Interviewer: Methionine turns up again and again at this site. What is the protein, and what would a binder meet there?

Designer: It is a copper-binding protein from Limnobacter, possibly just one domain of it. Methionines offer a flexible, oily surface, and here lysines and other polar residues lie alongside them. All the structures and outcomes we discuss are computed, and none is measured.

Interviewer: The target sequence is: MKLTTLTKPLLVASFLGLSAIAHAADPNAEVVQGEVKNVLADQGKVTLKHGLIKSMKMPPMTMNYKVKDPAMLKGLQKGDHVEFQLDSDMVIEDIHKK

The starting binder, a nanobody numbered sequentially along its chain, is: QVQLQESGGGLVQAGGSLRLSCAASGQGYRINMMGWFRQAPGKEREFVALINLSDGRTYYADSVQGRFTISRDNAETTVYLQMNSLKPEDTAVYYCAAIATPIGTGLGFDFYWGQGTQVTVSS

A model of the two together, with the target as the first chain:
Amino acid sequence: MKLTTLTKPLLVASFLGLSAIAHAADPNAEVVQGEVKNVLADQGKVTLKHGLIKSMKMPPMTMNYKVKDPAMLKGLQKGDHVEFQLDSDMVIEDIHKK
Amino acid sequence: QVQLQESGGGLVQAGGSLRLSCAASGQGYRINMMGWFRQAPGKEREFVALINLSDGRTYYADSVQGRFTISRDNAETTVYLQMNSLKPEDTAVYYCAAIATPIGTGLGFDFYWGQGTQVTVSS
């Protein structure tokens, strides 16, 4: 007697193309250069070694950043050189391999 | 986990002063930097000030340079934001922030946020 209908309305959330639209909504976000030191997929985070972040006068350091969409971590691996943008909460809203 | 407790917010007239405090705790973490961000109604959170706890270097947003001073106590777990010559545009929720790493893991630094304290500057 198994009525566990795994109706996953979460598949509606898989239309996260809308999330990608939201991630591209800040045209003035500073683009920062970095190197991937680790990918923490279970936590939705990536470890980036980066230089000065001018908009915040943040010094060079290695930081763990949350990403807005865990799918952004797909294809990233240690040693990758990336460009990324942070939102005002210090969450990655866009990240690309170079 | 790093925990941050802000205090010192309130209502003040333009031209006045306030001092915010933030106490940090976090077993098993090394805190590298602490500081302040703020969020005014209808705006995004913005950087205000940071202090590097190892060398004492300070960093300020242009909008507060010369009016605000970030400092720490000698015990190094509390930072302060002295806010002088306050203006109505300084009205915001002020968030303490810490940049910290778990000791011995090599995982790098994370941002940690307090819950915020309201500062209201009346004209």

How do they meet?

Designer: The binder's CDR3 loop lies along the target's strand from M61 to N64, while its framework reaches the target's M56, K57, S88, D89 and M90. Each step changes the binder and is compared with the working design, the best so far.

Interviewer: Take I99->V, in CDR3, where the isoleucine rests against the target's M61 and M63.

Designer: The prediction is about level, so isoleucine stays. Valine keeps M63 and loses M61, apparently at little cost.

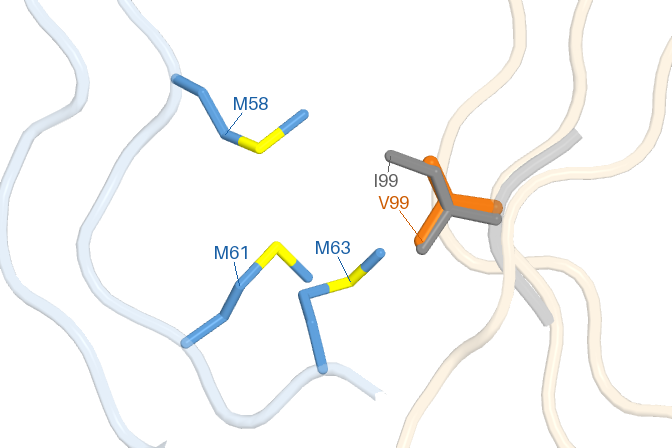
I99->V near target M58, M61 and M63, with the old side chain gray, the new one orange and target residues blue. Each close-up shows one of several predicted models, with close polar atoms joined by dashes; the description keeps to bonds found in a majority of the models.

Interviewer: What about F109->M? This CDR3 residue touches the target's M63 and pairs backbone to backbone with T62 and N64.

Designer: A large predicted gain, and it enters the working design. The backbone hydrogen bonds persist, and the binder's W113 reaches the target's D89. A flexible chain may fit this strand more easily than a rigid ring, though the contacts alone don't explain so big an effect.

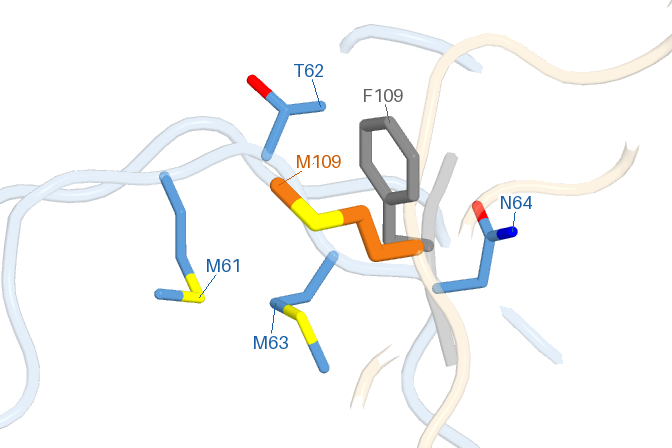
F109->M beside target M61, T62, M63 and N64.

Interviewer: Then I99->L, again facing the target's M61 and M63?

Designer: That brings a predicted gain and is kept. Leucine holds both methionines, and the binder's F47, L50 and M109 pick up the target's M58, P59 and M61 respectively, although a few other contacts lapse. Branching farther from the backbone may let the surfaces settle together.

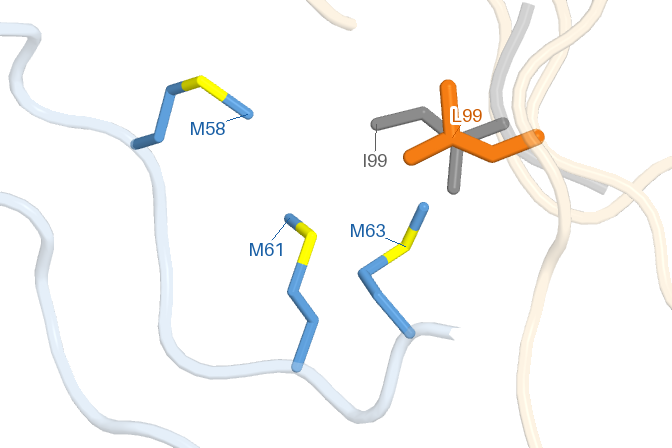
I99->L with target M58, M61 and M63.

Interviewer: And L99->E, putting an acid against the same two methionines?

Designer: The predicted loss is large. The binder shifts, and glutamate keeps only M63. Burying a charge among oily side chains is probably too costly.

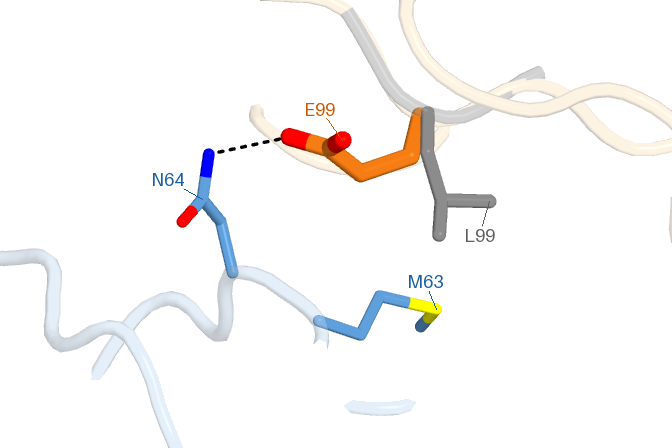
L99->E near target M63 and N64, with the old binder laid onto the new pose.

Interviewer: In CDR2, Y59 now leans on the target's P59. What does Y59->I do?

Designer: It causes a large predicted loss, with no reliable placement of the binder. Proline often nestles against aromatic rings, and a chain branched next to the backbone may be a poor substitute.

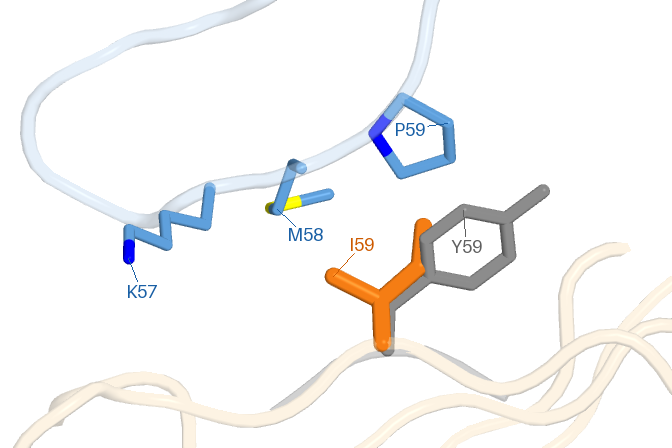
Y59->I near target K57, M58 and P59, with the variant laid onto the earlier design's pose.

Interviewer: Suppose that tyrosine on the proline becomes asparagine, Y59->N.

Designer: A predicted loss, though a milder one. Asparagine still meets the target's P59, but presumably covers it less well.

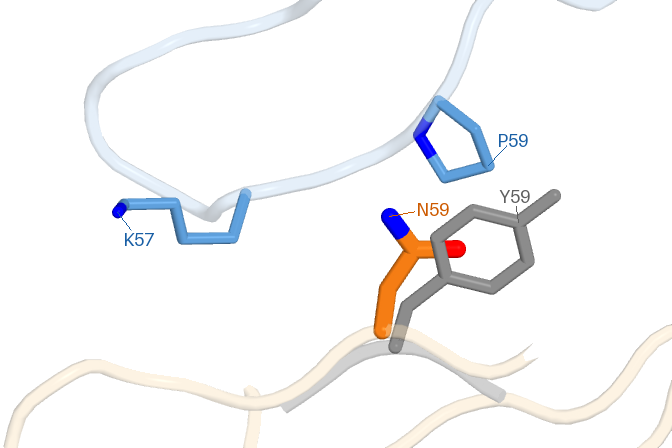
Y59->N beside target K57 and P59.

Interviewer: M33, in CDR1, only grazes the target's P59 and M61. How does M33->E fare?

Designer: It comes out as a large predicted loss. Glutamate just brushes M61, and the binder's F47 loses the target's M58. Even the edge of this oily patch seems to resist an acid.

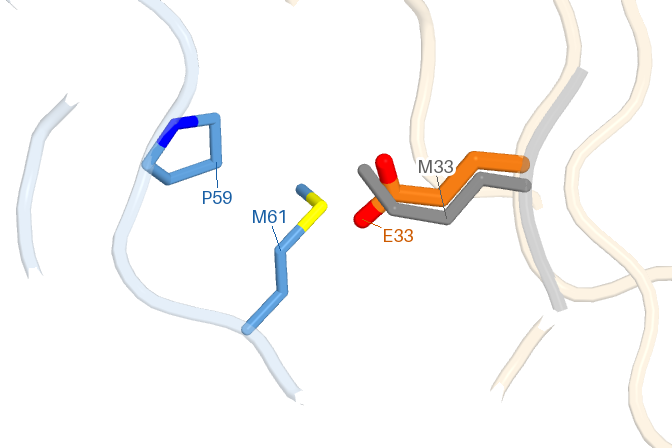
M33->E near target P59 and M61.

Interviewer: Next is L99->I + L107->F. L99 sits on the target's M61 and M63, and L107, also in CDR3, on N38 and T47.

Designer: Together they give a predicted loss. Isoleucine keeps both methionines and the ring reaches the target's K37, T47 and T62, but the binder's G108 loses its backbone bond to N64, and contacts with M58 and P59 made by F47 and L50 go. Undoing the leucine at 99 could account for it, so the ring can't be judged separately.

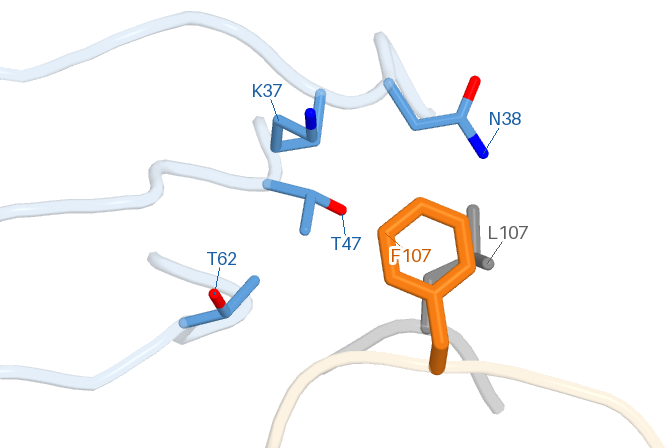
L107->F, from the paired change, with target K37, N38, T47 and T62.

Interviewer: And M109->F? The methionine currently touches the target's M61 and M63, with backbone bonds to T62 and N64.

Designer: Restoring the ring is a predicted loss. Those contacts all survive, yet the binder's F47 and L50 leave the target's M58 and P59. The ring may hold the neighboring surfaces slightly apart.

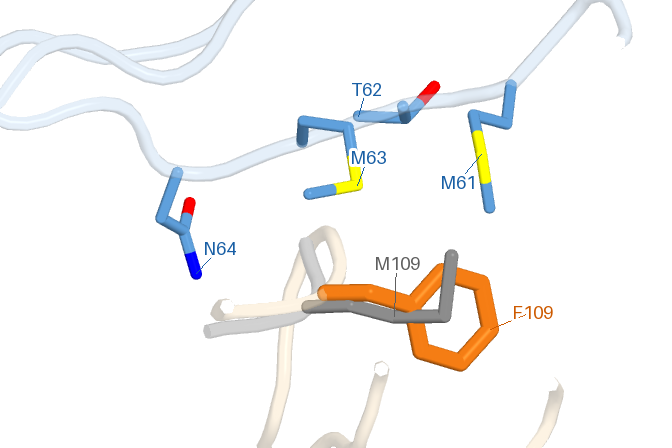
M109->F against target M61, T62, M63 and N64.

Interviewer: Consider N52->T + F111->V. N52, in CDR2, has no lasting target contact, while F111, in CDR3, lies against the target's M63 and M90.

Designer: The pair yields a predicted gain, and both join the working design. T52 still has no steady partner, V111 only skims the methionines, and the binder's W113 regains the target's D89. Less bulk at 111 might ease the fit, but neither change can take the credit alone.

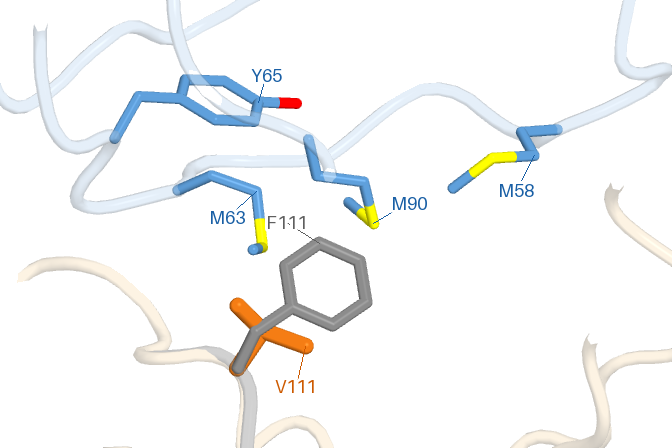
F111->V, from the paired change, with target M58, M63, Y65 and M90.

Interviewer: D110, in CDR3, forms a salt bridge with the target's K45 and a hydrogen bond to N64. What happens with D110->L?

Designer: There is a large predicted loss, and no trustworthy pose emerges. Leucine's side chain can make neither interaction, which suggests that they anchor the loop.

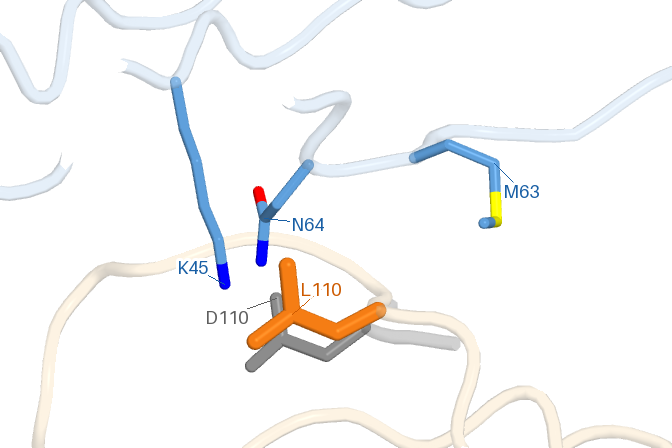
D110->L near target K45, M63 and N64, with the variant laid onto the earlier design's pose.

Interviewer: Then D110->E, keeping an acid opposite K45 and N64?

Designer: That too is a predicted loss, though smaller. Both interactions remain, while the binder's R45 slips off the target's S88. The extra carbon may spoil the spacing.

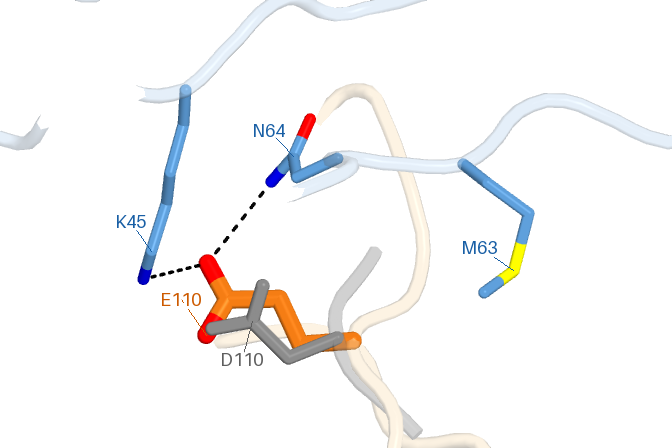
D110->E with target K45, M63 and N64.

Interviewer: G108 bonds through its backbone to the target's N64. How about G108->L?

Designer: Expect a large predicted loss. Leucine touches the target's T47, but the N64 bond goes, as does the backbone pairing of the binder's M109 with T62. Glycine probably permits a loop shape that leucine disrupts.

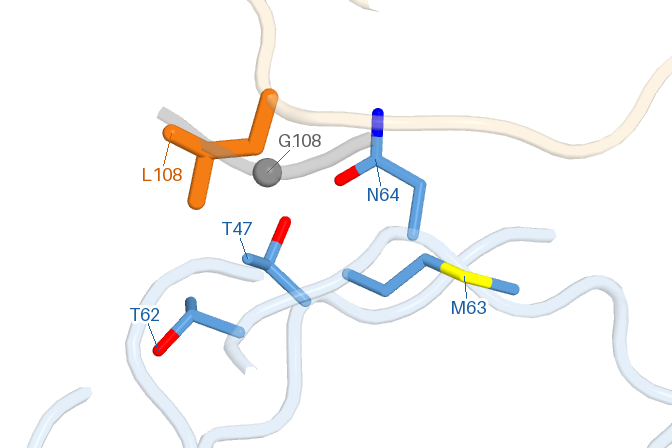
G108->L near target T47, T62, M63 and N64.

Interviewer: Now Y59->N + M109->K, with the tyrosine on the target's P59 and the methionine along M61 to N64.

Designer: The result is a predicted loss. Asparagine merely grazes the target's K57, and lysine keeps the backbone bonds and M63 but loses M61. Y59->N was already unfavorable alone, so lysine's share is unclear.

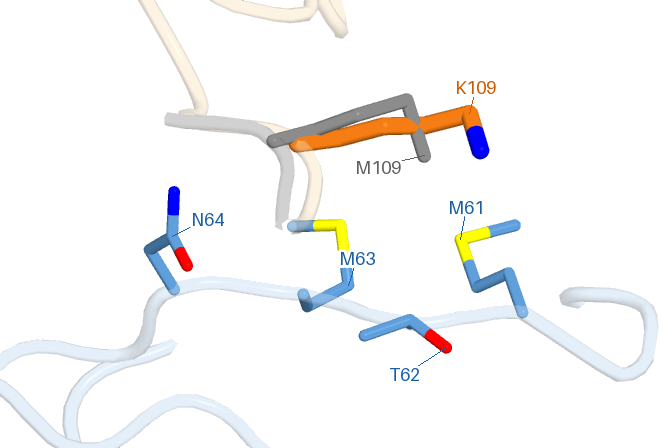
M109->K, from the paired change, beside target M61, T62, M63 and N64.

Interviewer: L107 now rests on the target's K37. What does L107->I bring?

Designer: No real predicted difference, so leucine remains. Isoleucine lightly brushes the target's K37, T47 and T62, suggesting that a snug fit matters less here.

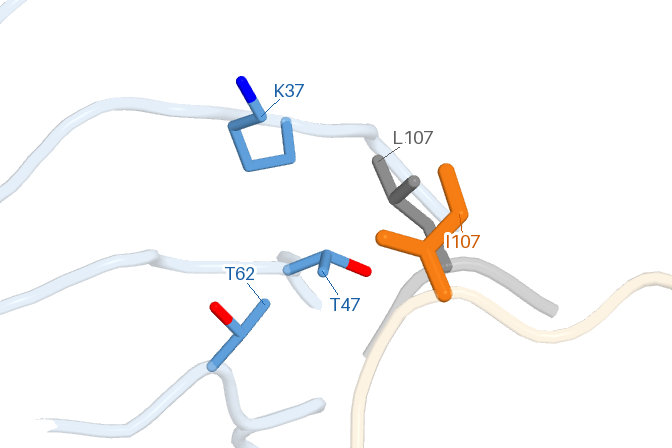
L107->I near target K37, T47 and T62.

Interviewer: And L99->R, against the target's M61 and M63?

Designer: A large predicted loss follows, with no dependable pose. Taken with glutamate, it suggests that this spot rejects either charge.

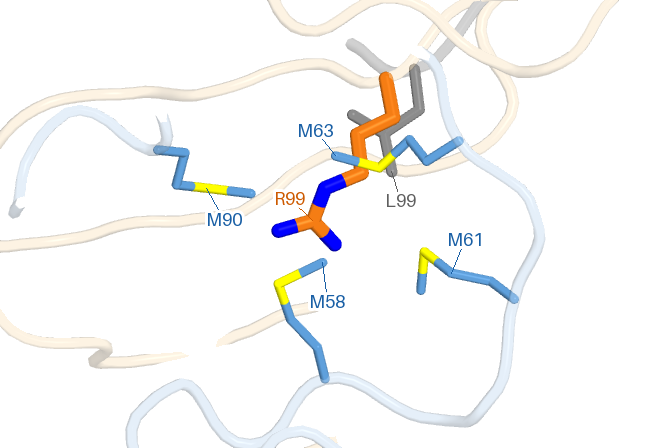
L99->R with target M58, M61, M63 and M90.

Interviewer: What of Y59->R, replacing the ring on the target's P59?

Designer: It is a predicted draw, and tyrosine stays. Arginine lies against the target's K57 and P59 and hydrogen-bonds to the K57 backbone, while some oily contacts elsewhere are traded for others. Its long chain and flat tip may provide coverage that isoleucine and asparagine cannot.

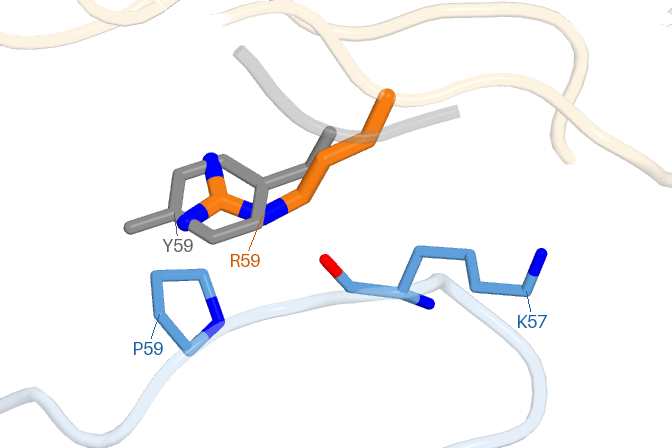
Y59->R beside target K57 and P59.

Interviewer: V111 only skims the target's M63 and M90. What does V111->L do?

Designer: The prediction hardly moves, so valine stays. Leucine reaches M90 as the binder's W113 loses it, plausibly an even exchange.

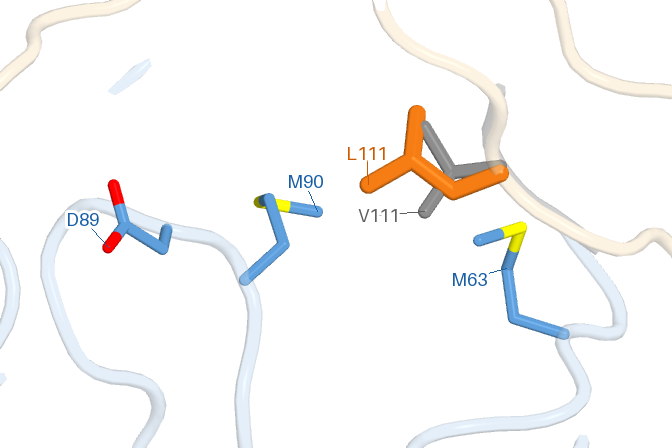
V111->L with target M63, D89 and M90.

Interviewer: And L107->I + M109->F, with the leucine on the target's K37 and the methionine along M61 to N64?

Designer: This pair suffers a large predicted loss. Isoleucine touches the target's K37 and T47, and the ring keeps the contacts methionine made. Separately, the first was neutral and the second a plain loss in an earlier design, and the contacts don't explain the steeper fall.

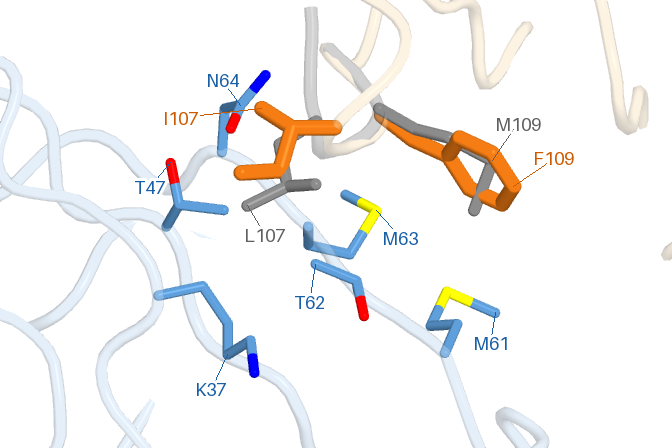
L107->I + M109->F with target K37, T47, M61, T62, M63 and N64.

Interviewer: Which design comes out best overall?

Designer: The one carrying N52->T + I99->L + F109->M + F111->V, a large predicted gain over the start, with a confidently modelled interface. Its sequence is: QVQLQESGGGLVQAGGSLRLSCAASGQGYRINMMGWFRQAPGKEREFVALITLSDGRTYYADSVQGRFTISRDNAETTVYLQMNSLKPEDTAVYYCAALATPIGTGLGMDVYWGQGTQVTVSS

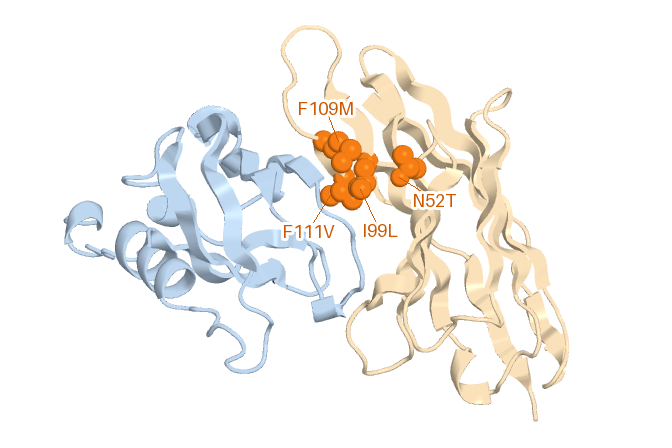
The final complex, with the target pale blue, the binder pale orange and side chains that differ from the start as orange spheres.

Interviewer: So what does this target want from a binder?

Designer: The predictions favor leucine at binder position 99 and methionine at 109 against the target's M61 and M63. They favor backbone bonding to the target's T62 and N64, with glycine at 108, and aspartate at 110 to meet K45 and N64. Around that core, the binder's F47 covers the target's M56 and M58, F37 and W113 cover M90, and R45 and D62 form salt bridges with D89 and K57.

Binder position 59 does best with tyrosine or arginine over the target's proline, while 107 accepts leucine or isoleucine and 111 valine or leucine. The predictions argue against charge at 99, an acid at 33, a bulky residue at 108, phenylalanine at 109, isoleucine or asparagine at 59, and lengthening or removing the acid at 110.